The target was the redox-sensitive transcriptional activator SoxR from Gammaproteobacteria.

Target sequence: MPMTTLDIADVARLSGIPVASLRYYEQRGLIASVGRSGLRRLFASEVLERLHLIGLARMAGFSLREIGSVFALRGDRPLERLALQARVDALDETIRQLSALRDGLQHACTCDQADFTRCDDFRAIVDGRIDEPQAVAGAIR

Starting minibinder sequence: MTRKERIYEEAEAILFRFWDEIDEMYDQRASPFAIARAQREFADFMKAFLAERGLDDDDFFQAL

Here is the predicted structure of the unmutated complex.
Amino acid sequence: MPMTTLDIADVARLSGIPVASLRYYEQRGLIASVGRSGLRRLFASEVLERLHLIGLARMAGFSLREIGSVFALRGDRPLERLALQARVDALDETIRQLSALRDGLQHACTCDQADFTRCDDFRAIVDGRIDEPQAVAGAIR
Amino acid sequence: MTRKERIYEEAEAILFRFWDEIDEMYDQRASPFAIARAQREFADFMKAFLAERGLDDDDFFQAL
Repeated sequence: MPMTTLDIADVARLSGIPVASLRYYEQRGLIASVGRSGLRRLFASEVLERLHLIGLARMAGFSLREIGSVFALRGDRPLERLALQARVDALDETIRQLSALRDGLQHACTCDQADFTRCDDFRAIVDGRIDEPQAVAGAIR
Repeated sequence: MTRKERIYEEAEAILFRFWDEIDEMYDQRASPFAIARAQREFADFMKAFLAERGLDDDDFFQAL
């Protein structure tokens, strides 16, 4: 008997991930139920840590296929360190661009211009340091 | 099964296909901008799909 199990509704509540997303992750093989209570799927409480890891890897730009391999969630071998290093490098570039945006906004908070987008210092920070917007937040969640 | 439940099952199947498309975009290294645009377009589609059937998309997503 599992000592600590959660039904799928409890997993959703504790993880903040909708039930449909959890069913999708199960369909993709990233999580697995450990039993049933009637019609409801039961998961080991350790699934919460796994879901947190999946979320972090998504933020780093991994596909779900890669996540299954990189973190051995399906029993696969982890990806090679070169592939991991490429993801680290991409994340470093994103951090650089977000830092430039943060610096521009910080300057805008103290800028005397009525329209900070016309401030020479703001333009100097933004122009040439920030490529096309890449981190536009999705509206669907 | 009620009419609403049948529609929700269809909507969920559509949602999973959309998530497959998004994951393919990650696999192909699509930019976060392109991914966000695709997600916006899907949200608009799902809203229209449910509205045509007399249902609200906020209720659907809360019921997931």

All structures and binding effects described here were computed from modelled interfaces, and none was measured.

The first mutant, p.Phe61Met/p.Leu64Gln, was predicted to bind SoxR far more tightly than the starting design. Phe61, in the binder's third helix, had lacked a steady partner. In a shifted pose, methionine lay against target Pro18 and Ala20 and formed main-chain hydrogen bonds with Val19 and Ala20. The binder's terminal residue moved from target Ala20 to Ala9, while its Gln62 reached target Pro18 and its Ala63 backbone bonded to target Arg23. The pair seemed to anchor the C-terminus, and this mutant became the working design.

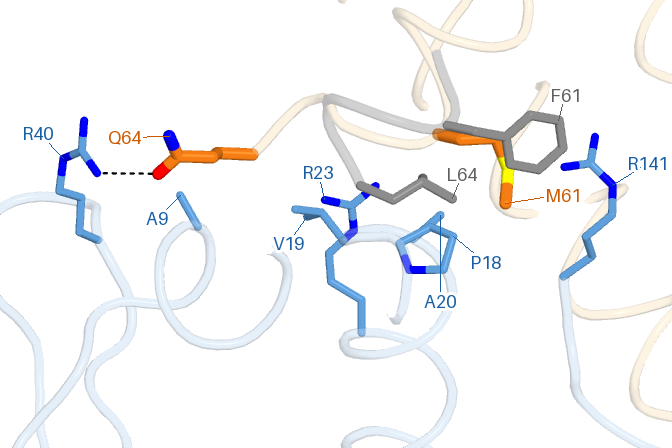
The p.Phe61Met/p.Leu64Gln substitutions near target Ala9, Pro18, Val19 and Ala20, with the old binder overlaid on the new pose, old side chains gray, new ones orange and target residues blue. The close-ups each come from a single predicted structure, whose polar contacts are dashed; a bond that most other predictions lack is treated as absent in the text.

As a partner for SoxR, p.Leu15Gln/p.Asp23Leu/p.Ala63Leu was computed to be far worse than the working design. It could not be placed reliably. Asp23, in the binder's first helix, had formed salt bridges with target Arg28 and Arg58 and hydrogen bonds to the Leu64 and Arg65 backbone. A leucine side chain can do neither, a plausible cause, although the binder's peripheral Leu15 and its Ala63 changed too.

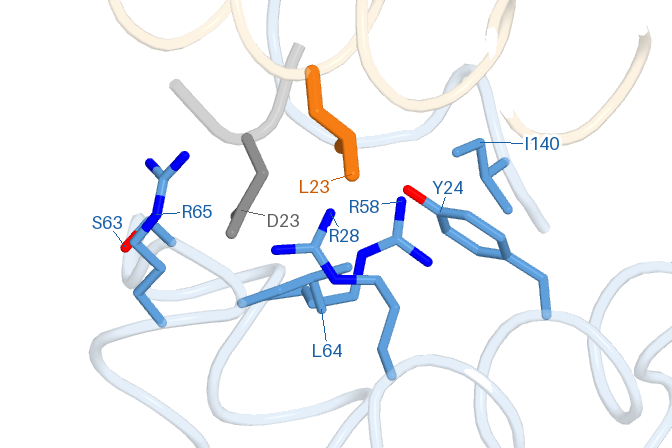
The p.Asp23Leu site among target Arg28, Arg58, Leu64 and Arg65.

In the model, p.Asp27Glu/p.Phe42Ala/p.Asp57Tyr left the binder holding SoxR more tightly. Glu27, in the first helix, kept the hydrogen bond to target Ser63 and the salt bridge to Arg65, added packing against Ser63, and no longer sat close to the like-charged Glu66. Binder positions 42 and 57 had no lasting contacts before or after, but the gain could not be assigned to any one substitution. All three entered the working design.

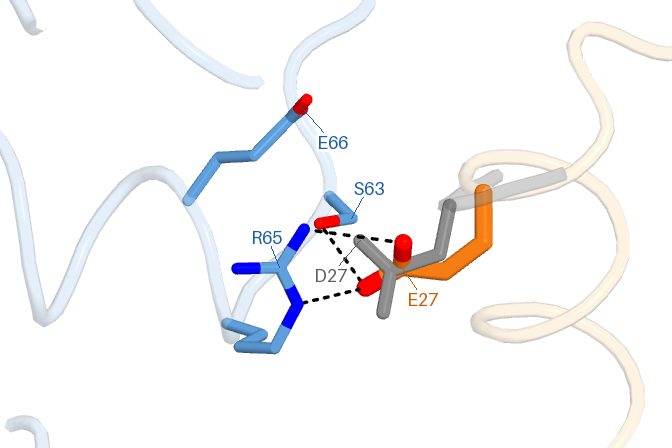
The p.Asp27Glu substitution beside target Ser63, Arg65 and Glu66.

Within the binder, p.Glu12Asp/p.Asp23Arg/p.Ala63Leu sharply decreased the predicted affinity, and no dependable pose emerged. Binder Glu12 and Ala63 had both engaged target Arg23. The likeliest difficulty, though, was the charge reversal at binder position 23, which put a cation where aspartate had paired with target Arg28 and Arg58.

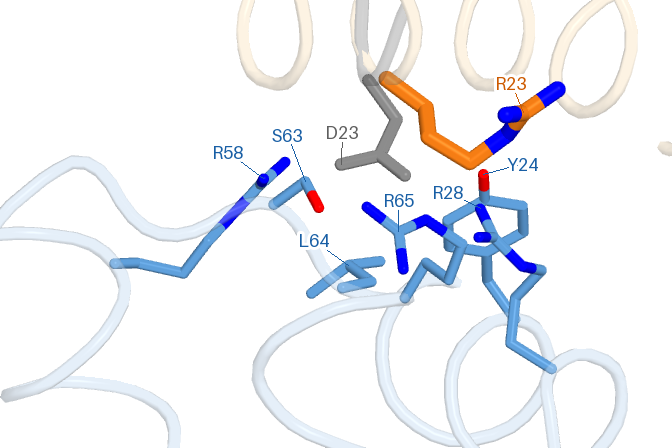
The p.Asp23Arg substitution, overlaid on the earlier pose, near target Arg28 and Arg58.

The p.Glu27Leu/p.Arg29Gln/p.Phe33His mutant was expected to bind about as well as the working design, which was retained. Binder Leu27 exchanged polar bonds for packing against target Ser63, Arg65 and Glu66. In the adjoining loop, Gln29 gave up a salt bridge to target Glu66 but rested against Arg87 without arginine's repelling charge. Binder position 33 stayed out of contact. Losses and gains may have cancelled.

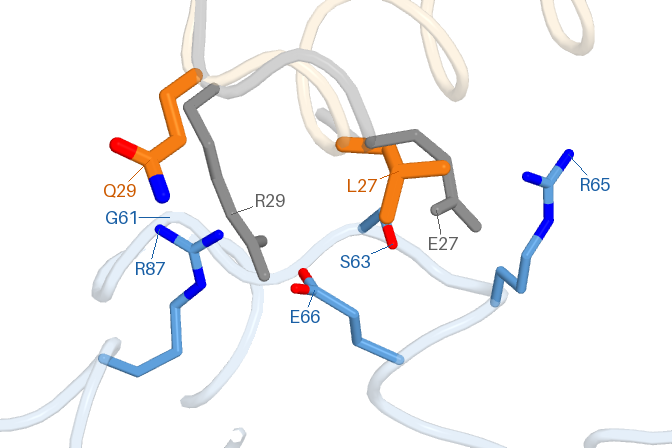
The p.Glu27Leu/p.Arg29Gln substitutions with target Ser63, Arg65, Glu66 and Arg87.

Toward SoxR, p.Asp20Asn/p.Tyr26Leu/p.Arg29Ile was modelled as a poorer binder than the working design. Binder Asn20 still bonded to target Tyr24, but the salt bridge to Arg28 became a plain hydrogen bond. Leu26 lost tyrosine's contact with target Arg58 while reaching Phe62 and Arg87, and Ile29 traded target Glu66 for Ala86. Weaker charge pairing may have outweighed the new contacts.

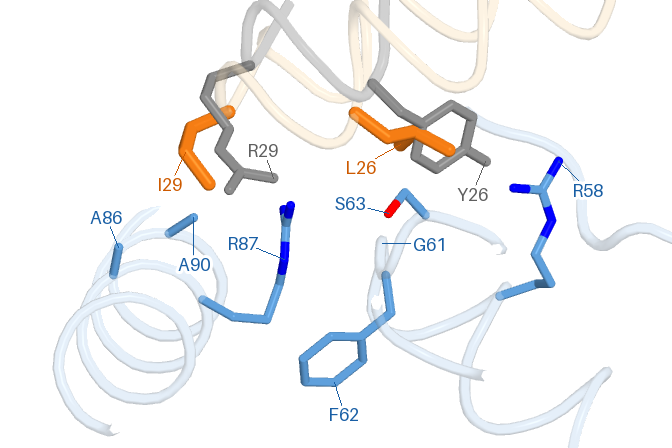
The p.Tyr26Leu/p.Arg29Ile substitutions near target Arg58, Phe62, Ala86 and Arg87.

By prediction, p.Phe16Asp/p.Glu27Ala left the binder gripping SoxR less tightly. The ring of Phe16, in the first helix, had covered target Arg23, Tyr24 and Gln27, whereas aspartate only grazed the latter two. Binder Ala27 lost the bonds to target Ser63 and Arg65. The pose shifted, as might follow from replacing a broad nonpolar surface with a small charged group.

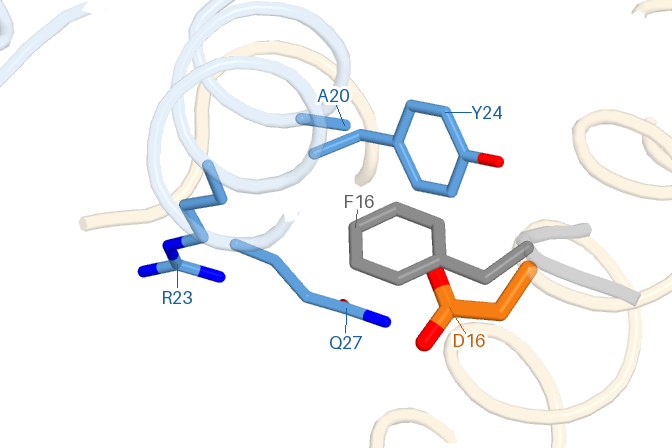
The p.Phe16Asp substitution facing target Arg23, Tyr24 and Gln27.

The p.Tyr26Trp/p.Met61Ile change lowered the computed affinity. Binder Trp26 kept tyrosine's packing partners, added target Ala137 and bonded to the backbone of Gly61 and Phe62. Ile61 retained its main-chain bonds but stopped packing against target Ala20, and binder Gln62 lost its bond to target Val19. A branched side chain may have fitted this anchor poorly, though a cost from the bulkier ring could not be excluded.

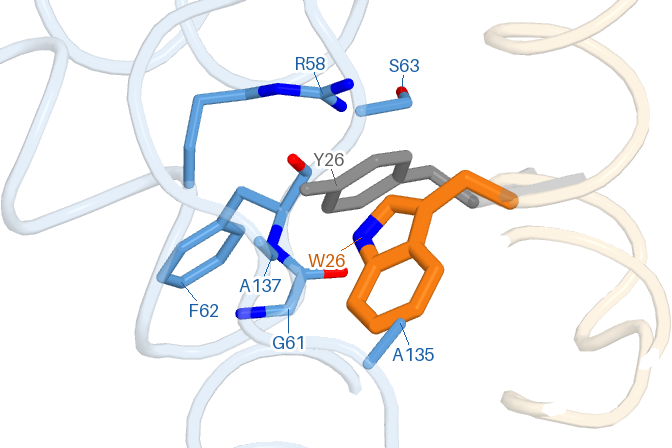
The p.Tyr26Trp substitution beside target Arg58, Gly61, Phe62 and Ala137.

The p.Pro32Thr/p.Gln62Ile mutant was predicted to bind roughly as well as the working design and was not adopted. Position 32, in the binder's second helix, had no steady partner in either form. Ile62 gave up glutamine's contact with target Pro18 and its bond to the Val19 backbone, suggesting that these were dispensable.

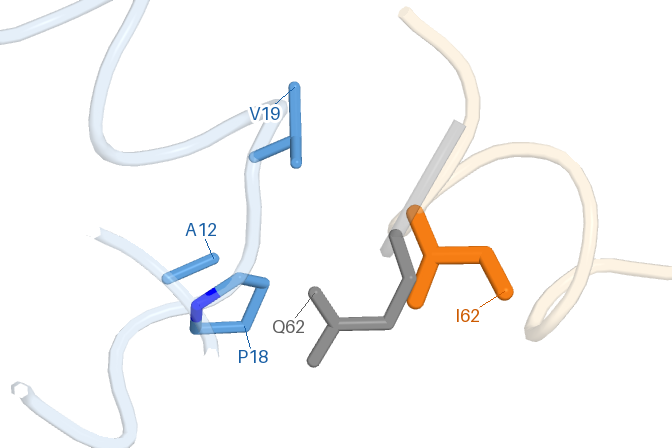
The p.Gln62Ile substitution near target Ala12, Pro18 and Val19.

Against SoxR, p.Asp20Pro/p.Arg29His/p.Pro32Val was a much worse binder in the model. Binder Pro20 touched target Tyr24 but lost the hydrogen bonds to it and the salt bridge to Arg28. Neighbouring Trp19 also lost its backbone bond to Tyr24, consistent with proline disturbing the first helix. New contacts from binder His29 to target Arg87, and from Val32 to target Thr94, did not compensate.

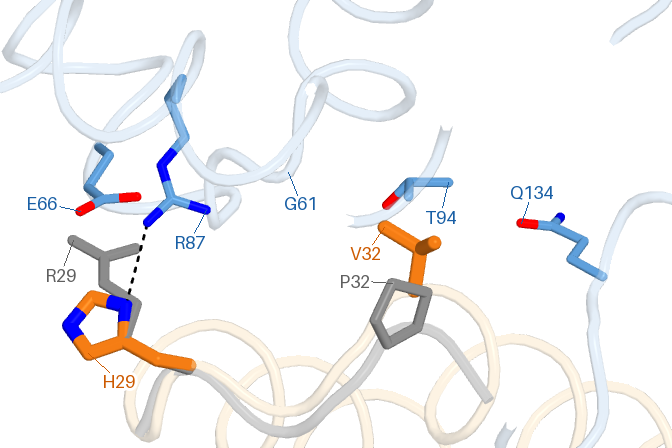
The p.Arg29His/p.Pro32Val substitutions with target Glu66, Arg87 and Thr94.

As computed, p.Asp20Gln/p.Glu27Ala left the binder less tightly bound. The longer, neutral Gln20 merely leaned on target Tyr24, without aspartate's bonds to it or to Arg28, and the pose moved. Binder Ala27 only brushed target Ser63. Both substitutions removed acids from opposite target arginines, which plausibly reduced the attraction.

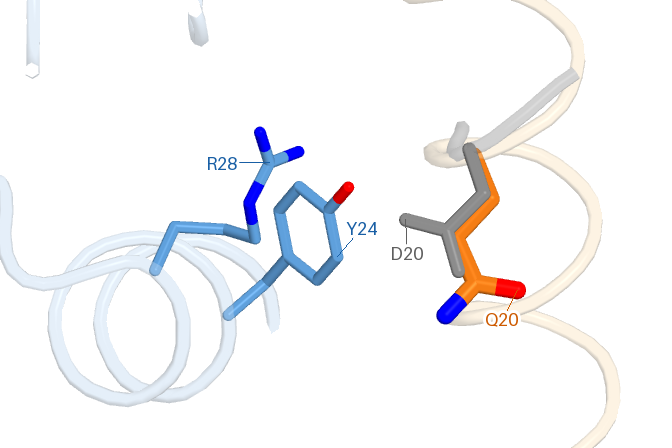
The p.Asp20Gln substitution beside target Tyr24 and Arg28.

Within the binder, p.Phe16Ala/p.Gln62Ile/p.Ala63Ser decreased the expected affinity. Ala16 kept none of the ring's contacts, and in the altered pose binder Trp19 slid from target Ala20 and Ser21 toward Arg23 and Gln27, perhaps filling the vacancy. Binder Ile62 and Ser63 met target Arg40 and Leu39, respectively. Since Ile62 had been tolerated earlier, the missing ring was a likelier cause.

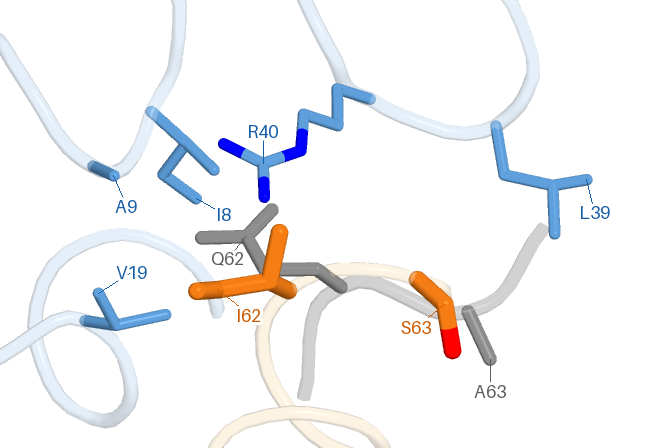
The p.Gln62Ile/p.Ala63Ser substitutions near target Val19, Leu39 and Arg40, with the old binder overlaid on the new pose.

The p.Leu15Met/p.Tyr26Phe/p.Phe33Tyr mutant was expected to bind about as tightly as the working design, which stayed in place. Binder Phe26 preserved the packing against target Arg58, Gly61 and Ser63 and added Phe62, so the tyrosine hydroxyl appeared unnecessary. Binder Met15 and Tyr33 made only glancing contact with target Ala20 and Pro133, respectively.

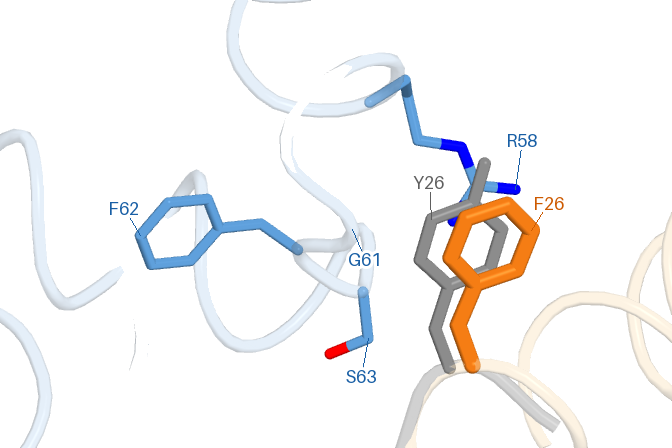
The p.Tyr26Phe substitution among target Arg58, Gly61, Phe62 and Ser63.

As a partner for SoxR, p.Glu12Asp/p.Phe16Tyr/p.Asp20Ala was predicted to be far inferior to the working design. Binder Asp12 kept its salt bridge to target Arg23, but neither it nor Tyr16 packed against that residue. Binder Ala20 lost the bonds to target Tyr24 and Arg28, and the pose shifted. Removing that carboxylate was the most drastic change chemically, though the conservative substitutions may have contributed.

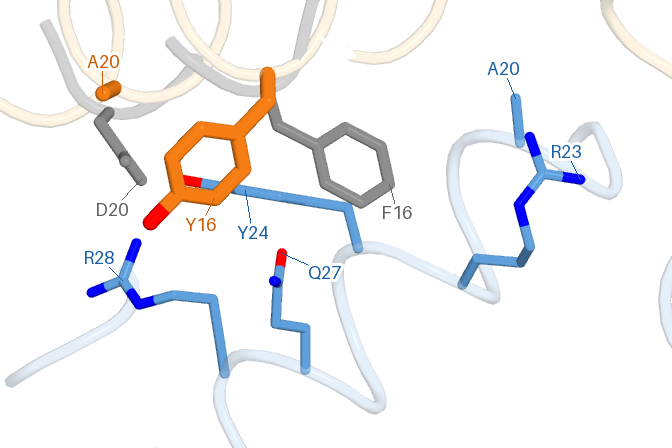
The p.Phe16Tyr/p.Asp20Ala substitutions facing target Arg23, Tyr24, Gln27 and Arg28.

In the model, p.Phe16Leu/p.Gln62Ile left the binder holding SoxR far more weakly. Leu16 reached target Tyr24 but not Arg23 or Gln27, the pose changed, and binder Asp20 lost its backbone bond to Tyr24. Ile62 skimmed target Val19, as it had when tolerated. This pointed to binder position 16, where hydrophobicity alone was apparently insufficient.

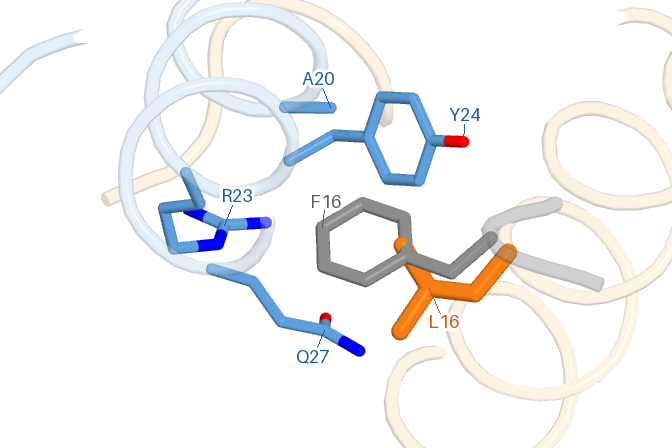
The p.Phe16Leu substitution near target Arg23, Tyr24 and Gln27.

The p.Asp23Phe/p.Phe33Val change greatly reduced the predicted affinity. Binder Phe23 lay against target Tyr24 and Leu64 but could not replace the salt bridges to Arg28 and Arg58. As the binder shifted, its Trp19 and Asp20 lost backbone bonds to target Tyr24, and its Tyr26 left Arg58. Position 33 remained unengaged, so the lost aspartate was the probable cause.

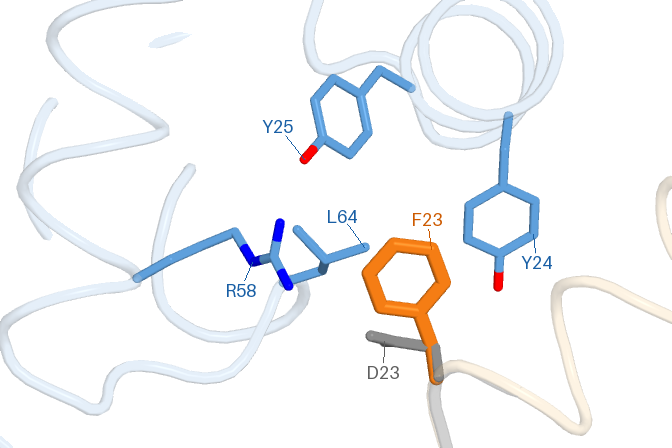
The p.Asp23Phe substitution near target Tyr24, Arg58 and Leu64, with the old binder overlaid on the new pose.

The p.Glu27Ala/p.Gln64Asp mutant was computed to bind about as well as the working design and was not carried forward. Binder Ala27 surrendered the bonds to target Ser63 and Arg65, while terminal Asp64, like glutamine, only brushed the surface around target Arg23 and Arg40. Unless the new acid compensated, Glu27 mattered little, implicating binder positions 16 and 20 in the earlier mutants containing Ala27.

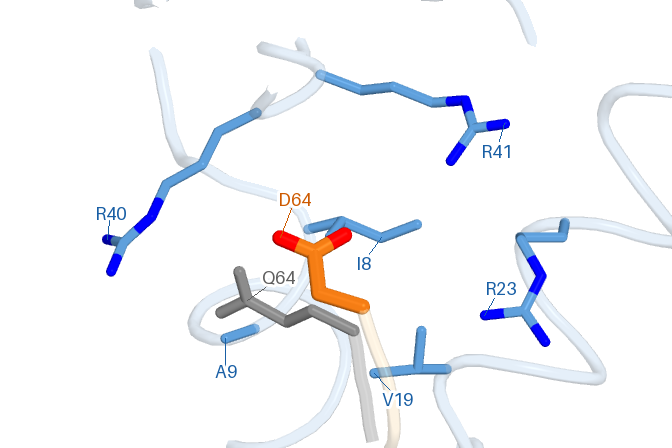
The p.Gln64Asp substitution near target Ile8, Val19, Arg23 and Arg40.

Toward SoxR, p.Leu15Glu/p.Phe16Ile/p.Phe33Gln was modelled as a far poorer binder than the working design. No trustworthy pose was available to explain this. Binder Leu15 had scarcely met the target and Phe33 had no steady contact, so suspicion again fell on the loss of Phe16, although the new charge beside it might also have interfered.

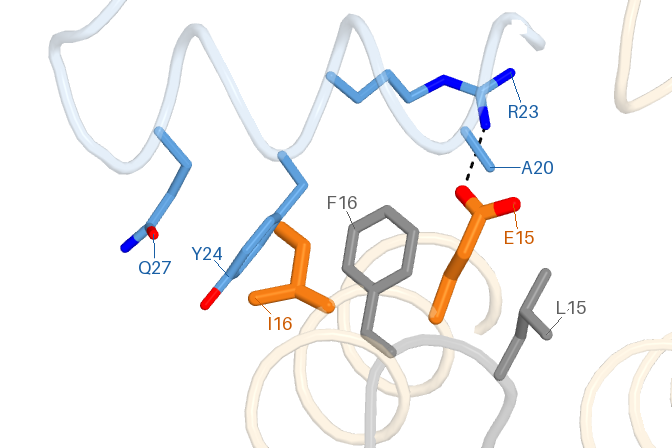
The p.Leu15Glu/p.Phe16Ile sites with target Ala20, Arg23, Tyr24 and Gln27.

The best design overall was the third mutant, which carried p.Asp27Glu/p.Phe42Ala/p.Asp57Tyr/p.Phe61Met/p.Leu64Gln and was predicted to bind far more tightly than the starting design.

Final sequence: MTRKERIYEEAEAILFRFWDEIDEMYEQRASPFAIARAQREAADFMKAFLAERGLDYDDFMQAQ

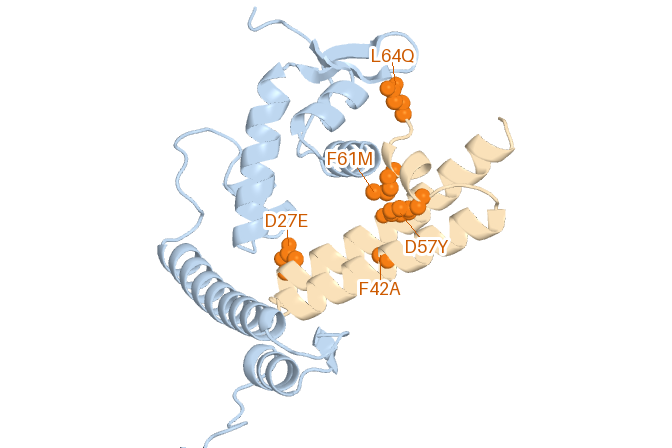
The whole final complex, with the target pale blue, the binder pale orange and side chains differing from the start as orange spheres.

The predictions favored a first helix that offered acids to SoxR's arginines and aromatic rings to the adjacent surfaces. Binder Asp23 paired with target Arg28 and Arg58, Asp20 with target Tyr24 and Arg28, and Phe16 spanned target Arg23, Tyr24 and Gln27. Every mutant that replaced one of these three fared worse, although each carried other substitutions too. Binder Trp19, never varied, packed against target Ala20, Ser21 and Tyr24, while Glu12 paired with target Arg23. Either tyrosine or phenylalanine suited binder position 26.

At the binder's C-terminus, the predictions favored Met61 together with a polar residue at position 64, with the main chain bonded to target Val19 and Ala20. Binder positions 27, 29, 32, 33 and 62 accepted some variation. The clearest things to avoid were a hydrophobic or positive side chain at binder position 23, loss of the acid at 20, and small or aliphatic replacements for the ring at 16.